# Antibody mutations around Arg52 of an AraC family regulator

Arg52 is the hub of this site on an AraC family transcriptional regulator from Niallia taxi: from its helix, it meets both chains of an antibody Fv. All structures and binding outcomes here are computed predictions, not laboratory measurements.

Target: MARLADKQRNNVAPSNSYIKKALTFIHQHYDCDIQVKDIASILNLHPGYFHRIFKQHIGCTVMEYLSSVRMDKAKMLLSDTDISISDVPDYVGINSTQYFSALFKKHTLETPLLYRRKHQTIRNTIPRDDVIIENSSYNFTPF

Starting Fv: VH: QVQLQQSGTELKKPGASVKISCKATGYTITDHDMEWIKQRPGHGLEWIGEIYPKEDVINYNENFKGKATFTANTSSNTVYMQLSSLTSEDSAVYYCARDLNGYAFDYWGQGTLVTVSA VL: DIVMTQSQKFMSTSVGDRVSVTCKASQNVGNSVAWYQEKPGQSPKTLIYSASKRASGVPDRFTGSASGTDFTLTITNVQSEDLAEYFCQQRSGPTITFGGGTKLEIK

A model of the two together, with the target as the first chain:
């Protein structure tokens, strides 16, 4: 894991800009139905070639990376909002609550319910109109 | 322990087709790309293409488009390559190989000899 | 297609020696180069990936290095079991390509 970034520092190949564009797209559209072919099309690349260079630079598949982004956003929704646990999958682009729960537990080692109970901020106990930005490391992101 | 077991030697006439199997044990084929490589006697290695069965992503070397077709059967944990319209140029040893996250081919099958002769 | 050139098709050496197998890429491939060993009667085996990283179980007497588009596999303290053909491979372009191979014989 720690060495994946290092392979890009010597003899940078032209593919580096494609990877940056792909990451930007994933982070902007994680809540949409995205497939490898959709991103490859935007980049004007063959899907098989894009799949290979993405794995070479990132160390996982496009879909595995997307799942990780979705799980990070789900953690924020569970800790920082009152959104029903049953609604969180839709907000992160996953249409099956059971699949979401399994994926979340695989990613975090906790169920969504347990995660919310342990990590939900004290701010969820104050009136909604009093929500302010704080410097908590868990509970506030620039989002 | 990862192993790739290929189907046996094939003796074919020009114009026929052949389907080579590559059965994986020790891992699930949906977890890795599978590669196909041609080696003619006394020559080097030539990449035919790759398949990622989980998402059905396939990439053919342009020189093999129309010649080679990849398929996978996840229930039998097996990947296949079909070669069509065989000529003497297709006489070779064919390998399947597993891709390690885009870095290298980390496990290779034992090879399948295909001989095409009149 | 990116051409990988191994200019020496045949090399002969002795047990205990140091030998270097070279490979030149026709264009910039970054570090996306692997090296394979094919012993007589056996399938190829991965030695080096990412130009310089040893695959699991490969002895440390095998090292890979890169300078621009020039790639080198170095074998120190050559052993009799190193009798093989060695291939470089690039994975940077749309088509994966191999060098023509270098046969190493041990006296």
């Amino acid at each position: 894991m720690a060495r994946l970034a290092d392979k890009q520092r010597n003899n940078v190949a032209p593919s580096n800009s494609y990877i940056k564009k792909a990451l930007t797209f994933i982070h902007q559209h994680y809540d949409c139905d995205i497939q490898v072919k959709d991103i490859a099309s935007i980049l004007n690349l063959h899907p098989g070639y894009f799949h290979r260079i993405f794995k070479q630079h990132i160390g996982c598949t496009v879909m595995e990376y997307l799942s990780s982004v979705r799980m990070d956003k789900a953690k924020m929704l569970l800790s920082d909002t009152d959104i029903s646990i049953s609604d969180v999958p839709d907000y992160v682009g996953i249409n099956s609550t059971q699949y979401f729960s399994a994926l979340f537990k695989k990613h975090t080692l906790e169920t969504p319910l347990l995660y919310r109970r342990k990590h939900q901020t004290i701010r969820n106990t104050i009136p909604r109109d009093d929500v302010i930005i704080e410097n908590s490391s868990y509970n506030f992101t620039p989002f | 322990q990862v192993q790739l077991q290929q189907s046996g030697t094939e003796l074919k006439k020009p114009g026929a087709s052949v389907k080579i199997s590559c059965k994986a044990t020790g891992y699930t084929i949906t977890d890795h790309d599978m590669e196909w490589i041609k080696q003619r006697p006394g020559h080097g290695l030539e990449w035919i293409g790759e398949i990622y069965p989980k998402e059905d992503v396939i990439n053919y070397n342009e020189n093999f488009k129309g010649k080679a077709t990849f398929t996978a059967n996840t229930s039998s944990n097996t990947v296949y390559m079909q070669l069509s319209s065989l000529t003497s140029e297709d006489s070779a040893v064919y390998y399947c190989a597993r891709d390690l996250n885009g870095y290298a081919f980390d496990y290779w099958g034992q090879g399948t000899l295909v001989t095409v002769s009149a | 297609d990116i051409v990988m050139t191994q200019s020496q098709k045949f090399m002969s050496t002795s047990v205990g020696d140091r030998v270097s197998v070279t490979c030149k890429a026709s264009q910039n491939v970054g570090n996306s180069v692997a090296w394979y060993q094919e012993k007589p009667g056996q399938s190829p085996k991965t030695l080096i990936y990412s130009a310089s990283k040893r695959a699991s179980g490969v002895p440390d007497r095998f090292t890979g290095s890169a300078s621009g588009t020039d790639f080198t596999l170095t074998i120190t303290n050559v052993q009799s079991e190193d009798l093989a053909e060695y291939f470089c491979q690039q994975r940077s372009g749309p088509t994966i390509t191999f060098g023509g191979g270098t046969k190493l014989e041990i006296k």

Antibody residues carry H: (heavy) or L: (light) and are numbered sequentially along each chain; target residues have no prefix. The parent is the best design so far.

## H:D99L

Problem: What happens when leucine replaces this CDR-H3 aspartate?

Solution: H:D99L scores far below the parent. H:Asp99 only grazes Lys55, yet the leucine design cannot be placed reliably. A negative charge near that lysine may matter more than the light contact suggests.

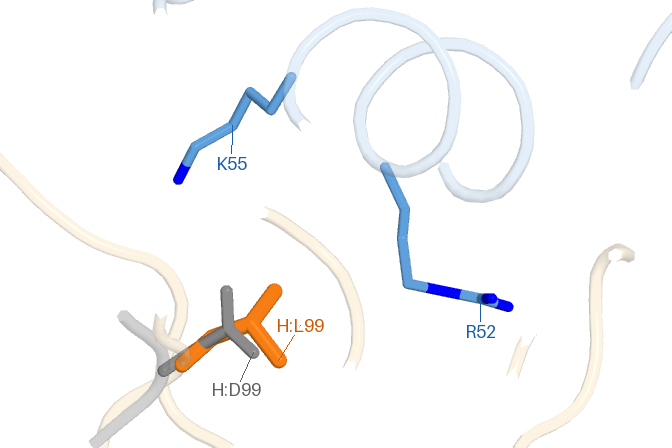
H:D99L overlaid on the parent's pose near Arg52 and Lys55, with the old side chain gray, the new one orange and target residues blue. Dashes in these pictures mark polar contacts in a single prediction; some don't hold up in repeat predictions, and the text doesn't count them.

## L:S92I

Problem: How does isoleucine fare in place of this CDR-L3 serine?

Solution: L:S92I ranks far lower. The backbone of L:Ser92 hydrogen-bonds to Tyr49, whereas the mutant has no dependable binding mode. A bulky, branched side chain may crowd the loop out of position.

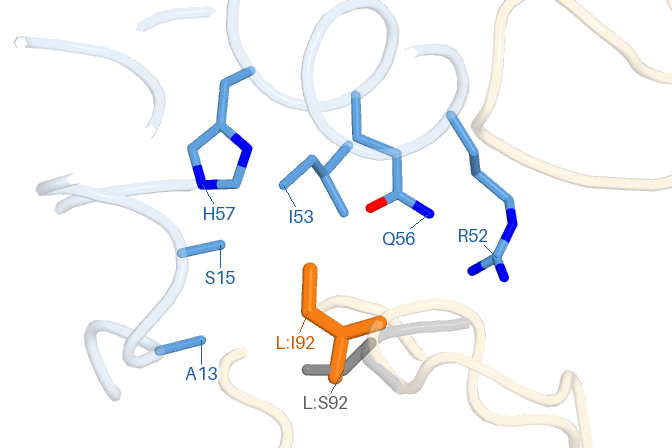
L:S92I overlaid on the parent's pose near Arg52, Ile53 and Gln56.

## L:S32W

Problem: What follows from exchanging a CDR-L1 serine for tryptophan?

Solution: L:S32W outperforms the parent in silico and is carried forward. L:Ser32 scarcely reaches Gln56, while L:Trp32 lies against both Gln56 and His57. The broad ring probably covers helix surface that serine leaves exposed.

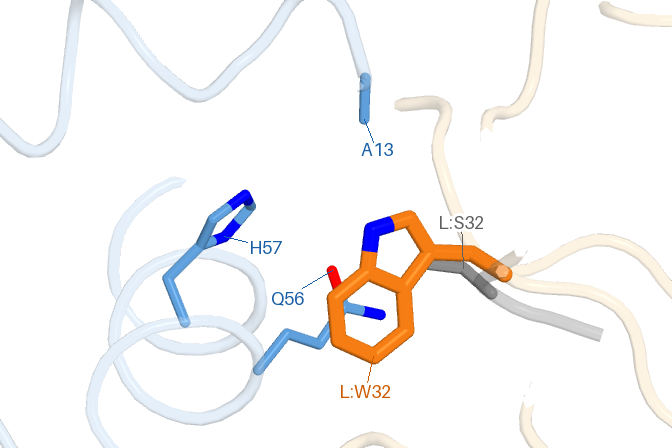
L:S32W with Ala13, Gln56 and His57.

## H:E55T

Problem: How does threonine compare with this CDR-H2 glutamate?

Solution: H:E55T gives a far poorer predicted binder. H:Glu55 rests against Met63, and with threonine no convincing complex emerges. Lost reach, lost charge or an altered loop shape could each be responsible.

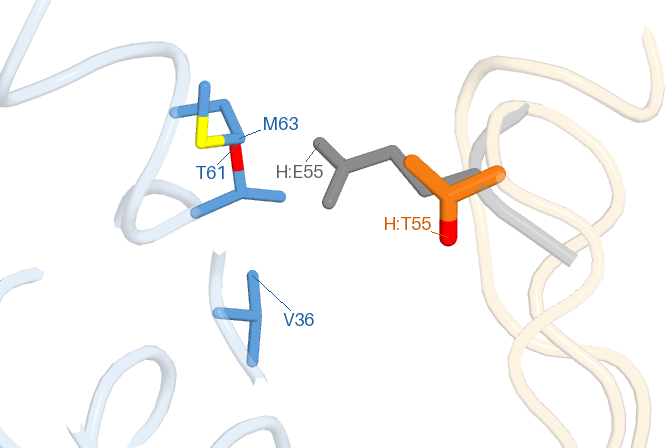
H:E55T overlaid on the parent's pose near Val36, Thr61 and Met63.

## H:Y52T

Problem: What if the CDR-H2 tyrosine becomes threonine?

Solution: H:Y52T ranks lower. H:Tyr52 spans His51 and Thr61, but threonine reaches only His51. The pose shifts: H:Val57 trades His51 for Pro47, H:Glu55 meets Val36, and H:Asp99 forms a salt bridge with Lys55. These gains apparently do not make up for the ring.

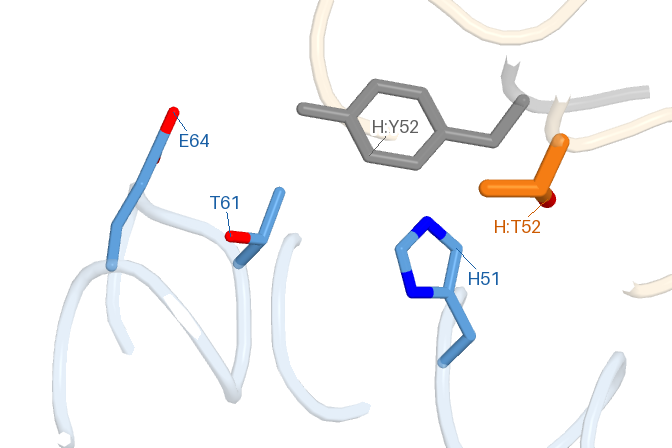
H:Y52T with His51, Thr61 and Glu64.

## L:R91A

Problem: What does trimming this CDR-L3 arginine to alanine do?

Solution: L:R91A scores above the parent and is kept alongside L:S32W. The hydrogen bonds to Arg52 and Gln56 survive because they use the loop's backbone. Elsewhere, H:Asp99 gains a salt bridge with Lys55, H:Tyr103 meets Gln56, and L:Asn28 meets Asn11. Removing a long cation near Arg52 plausibly relieves crowding or repulsion.

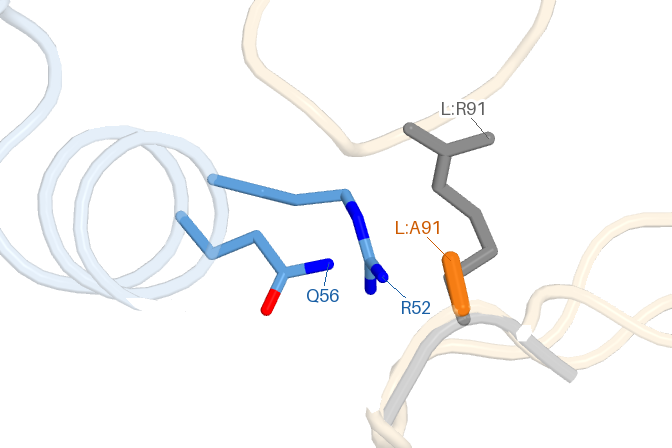
L:R91A with Arg52 and Gln56.

## L:T95E

Problem: How does the design respond to glutamate in place of this CDR-L3 threonine?

Solution: L:T95E ranks about level with the parent, which stays. Either residue merely brushes Arg52, and the contact between L:Asn28 and Asn11 drops out. The added charge forms no salt bridge, perhaps because it is poorly placed for one.

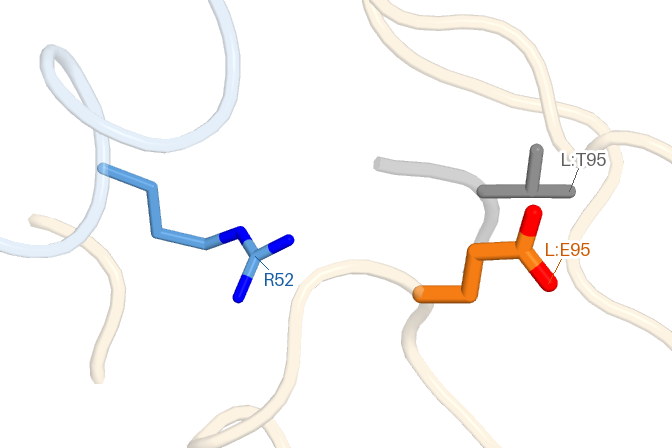
L:T95E with Arg52.

## H:D33L

Problem: What comes of swapping this CDR-H1 aspartate for leucine?

Solution: H:D33L underperforms by a wide margin in silico. H:Asp33 hydrogen-bonds to His51 and forms a salt bridge with Lys55. Leucine's side chain can do neither, which likely explains why the design finds no reliable placement.

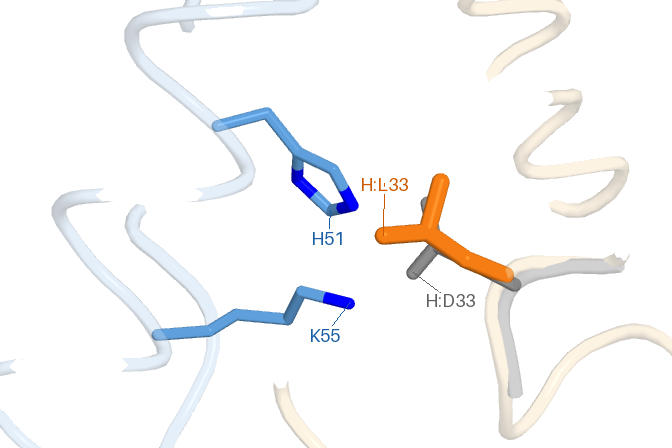
H:D33L overlaid on the parent's pose near His51 and Lys55.

## H:Y52N

Problem: Where does asparagine rank against the CDR-H2 tyrosine?

Solution: H:Y52N scores below the parent. Asparagine touches and hydrogen-bonds to His51 but gives up Thr61. H:Glu55 gains hydrogen bonds to both, H:Val57 reaches Val36, and L:Asn28 leaves Asn11. Extra polar contacts seem a poor exchange for aromatic packing.

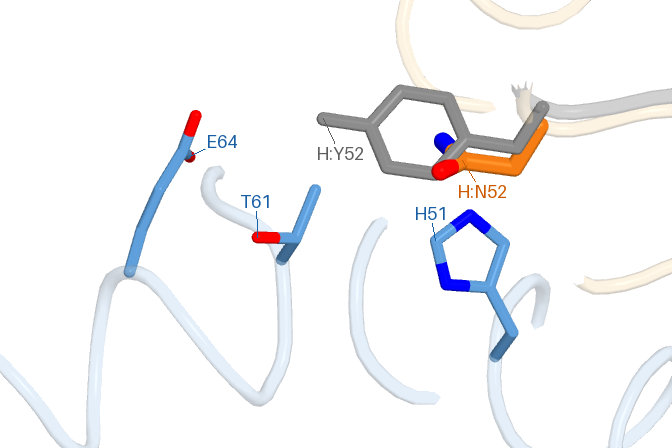
H:Y52N with His51, Thr61 and Glu64.

## H:E50L

Problem: What happens when this CDR-H2 glutamate becomes leucine?

Solution: H:E50L is a poorer predicted binder. The salt bridge from H:Glu50 to Arg52 disappears, and leucine makes no lasting target contact. L:Ser92 also loses its bond to Tyr49, and L:Asn28 its contact with Asn11. New packing of H:Asp33 against His51 and a hydrogen bond from H:Glu55 to Thr61 apparently cannot replace the charge pair.

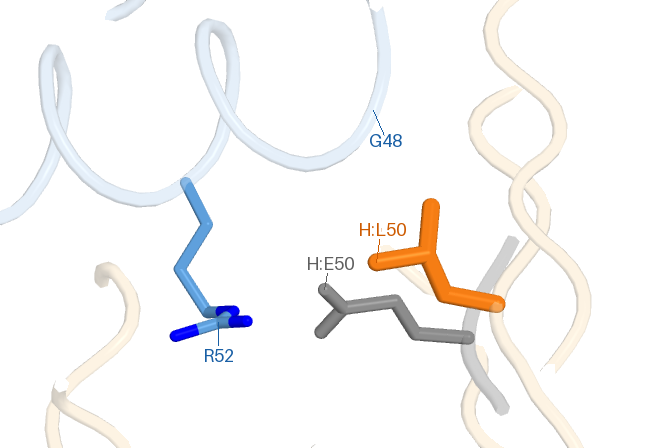
H:E50L with Gly48 and Arg52.

## H:Y52F

Problem: What is the effect of removing the CDR-H2 tyrosine's hydroxyl?

Solution: H:Y52F roughly ties with the parent, so tyrosine stays. Phenylalanine covers the same His51 and Thr61, and only the L:Asn28 contact with Asn11 is lost. This suggests that the ring does the work.

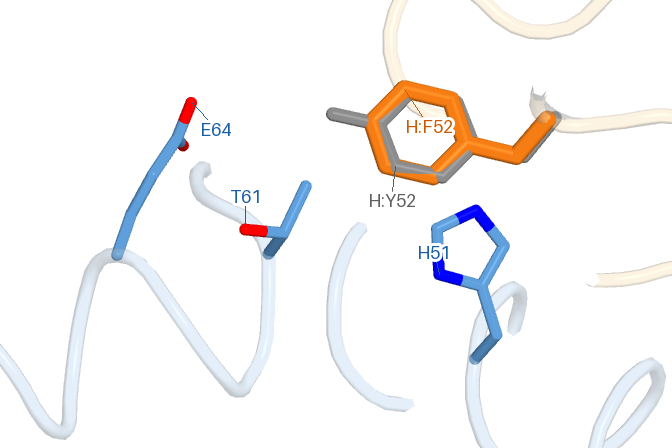
H:Y52F with His51, Thr61 and Glu64.

## L:G93D

Problem: How does aspartate fare in place of the CDR-L3 glycine?

Solution: L:G93D ranks far lower. The backbone hydrogen bond to Arg52 persists, and L:Asn28 loses Asn11 just as it does in neutral designs, so the contacts do not explain the drop. The loop may need glycine's small size or flexibility.

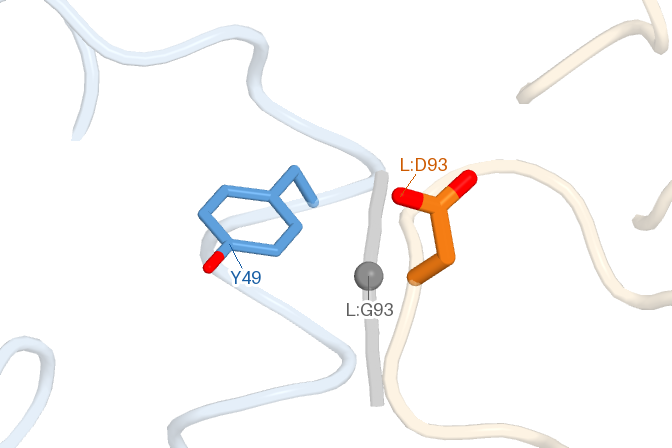
L:G93D with Tyr49.

## H:V57I

Problem: What does lengthening this CDR-H2 valine to isoleucine do?

Solution: H:V57I is a better predicted binder and becomes the parent. H:Val57 touches His51 alone, while H:Ile57 also reaches Val36. The added hydrophobic contact probably accounts for the gain, which comes despite L:Asn28 parting from Asn11.

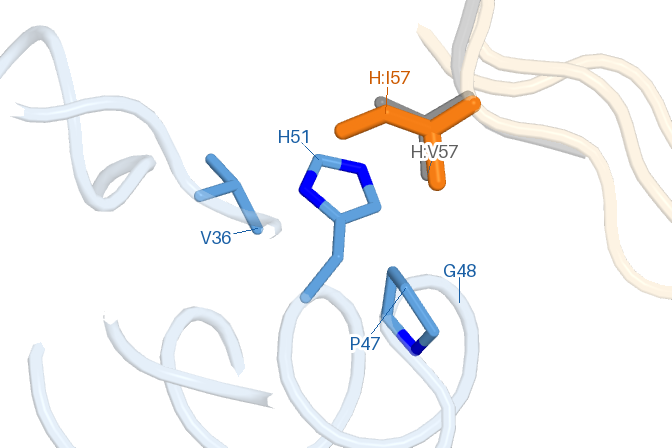
H:V57I with Val36, Pro47, Gly48 and His51.

## H:Y52L

Problem: How does leucine compare with the CDR-H2 tyrosine?

Solution: H:Y52L underperforms the parent in silico. Leucine keeps His51 but misses Thr61. H:Glu55 leaves Met63 to touch and hydrogen-bond to His51, while H:Ile57 moves from His51 to Pro47. Taken with threonine, asparagine and phenylalanine, this suggests that the position needs an aromatic ring's span, beyond simple hydrophobicity.

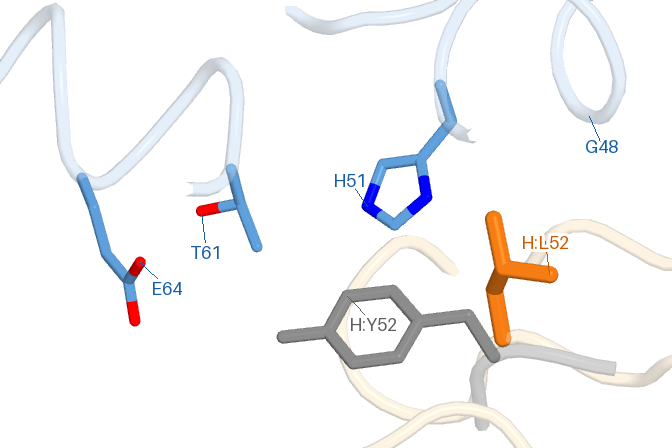
H:Y52L with Gly48, His51, Thr61 and Glu64.

## L:S32W, L:R91A and H:V57I together

The best design overall carries these three mutations and ranks far higher than the start, with a confidently predicted interface.

Final Fv: VH: QVQLQQSGTELKKPGASVKISCKATGYTITDHDMEWIKQRPGHGLEWIGEIYPKEDIINYNENFKGKATFTANTSSNTVYMQLSSLTSEDSAVYYCARDLNGYAFDYWGQGTLVTVSA VL: DIVMTQSQKFMSTSVGDRVSVTCKASQNVGNWVAWYQEKPGQSPKTLIYSASKRASGVPDRFTGSASGTDFTLTITNVQSEDLAEYFCQQASGPTITFGGGTKLEIK

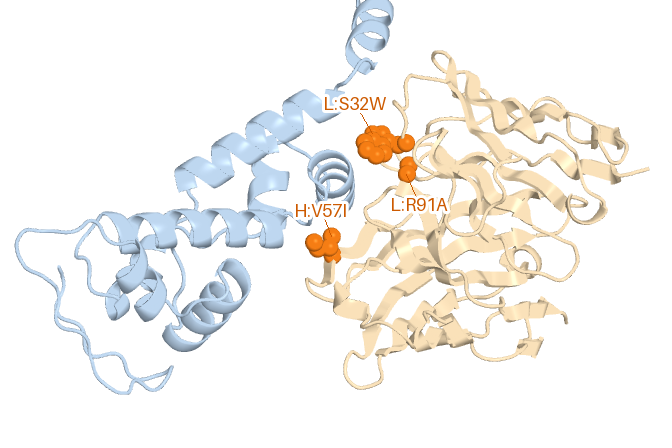
The final complex, with the target pale blue, the antibody pale orange and the mutated side chains as orange spheres.

## What this target wants

The predictions favor acidic side chains facing the helix's positive charges: H:Asp33 and H:Asp99 at Lys55, and H:Glu50 at Arg52. Around His51, they favor tyrosine or phenylalanine at H:52 to reach Thr61, isoleucine at H:57 to reach Val36, and glutamate over threonine at H:55 beside Met63.

On the light chain, they favor tryptophan at L:32 against Gln56 and His57. CDR-L3 bonds to Tyr49, Arg52 and Gln56 through its backbone, and ranks highest with the small residues L:Ala91, L:Ser92 and L:Gly93.

For predicted binding, avoid replacing the salt-bridging acids with leucine, removing the ring at H:52, or putting larger side chains at L:91 to L:93.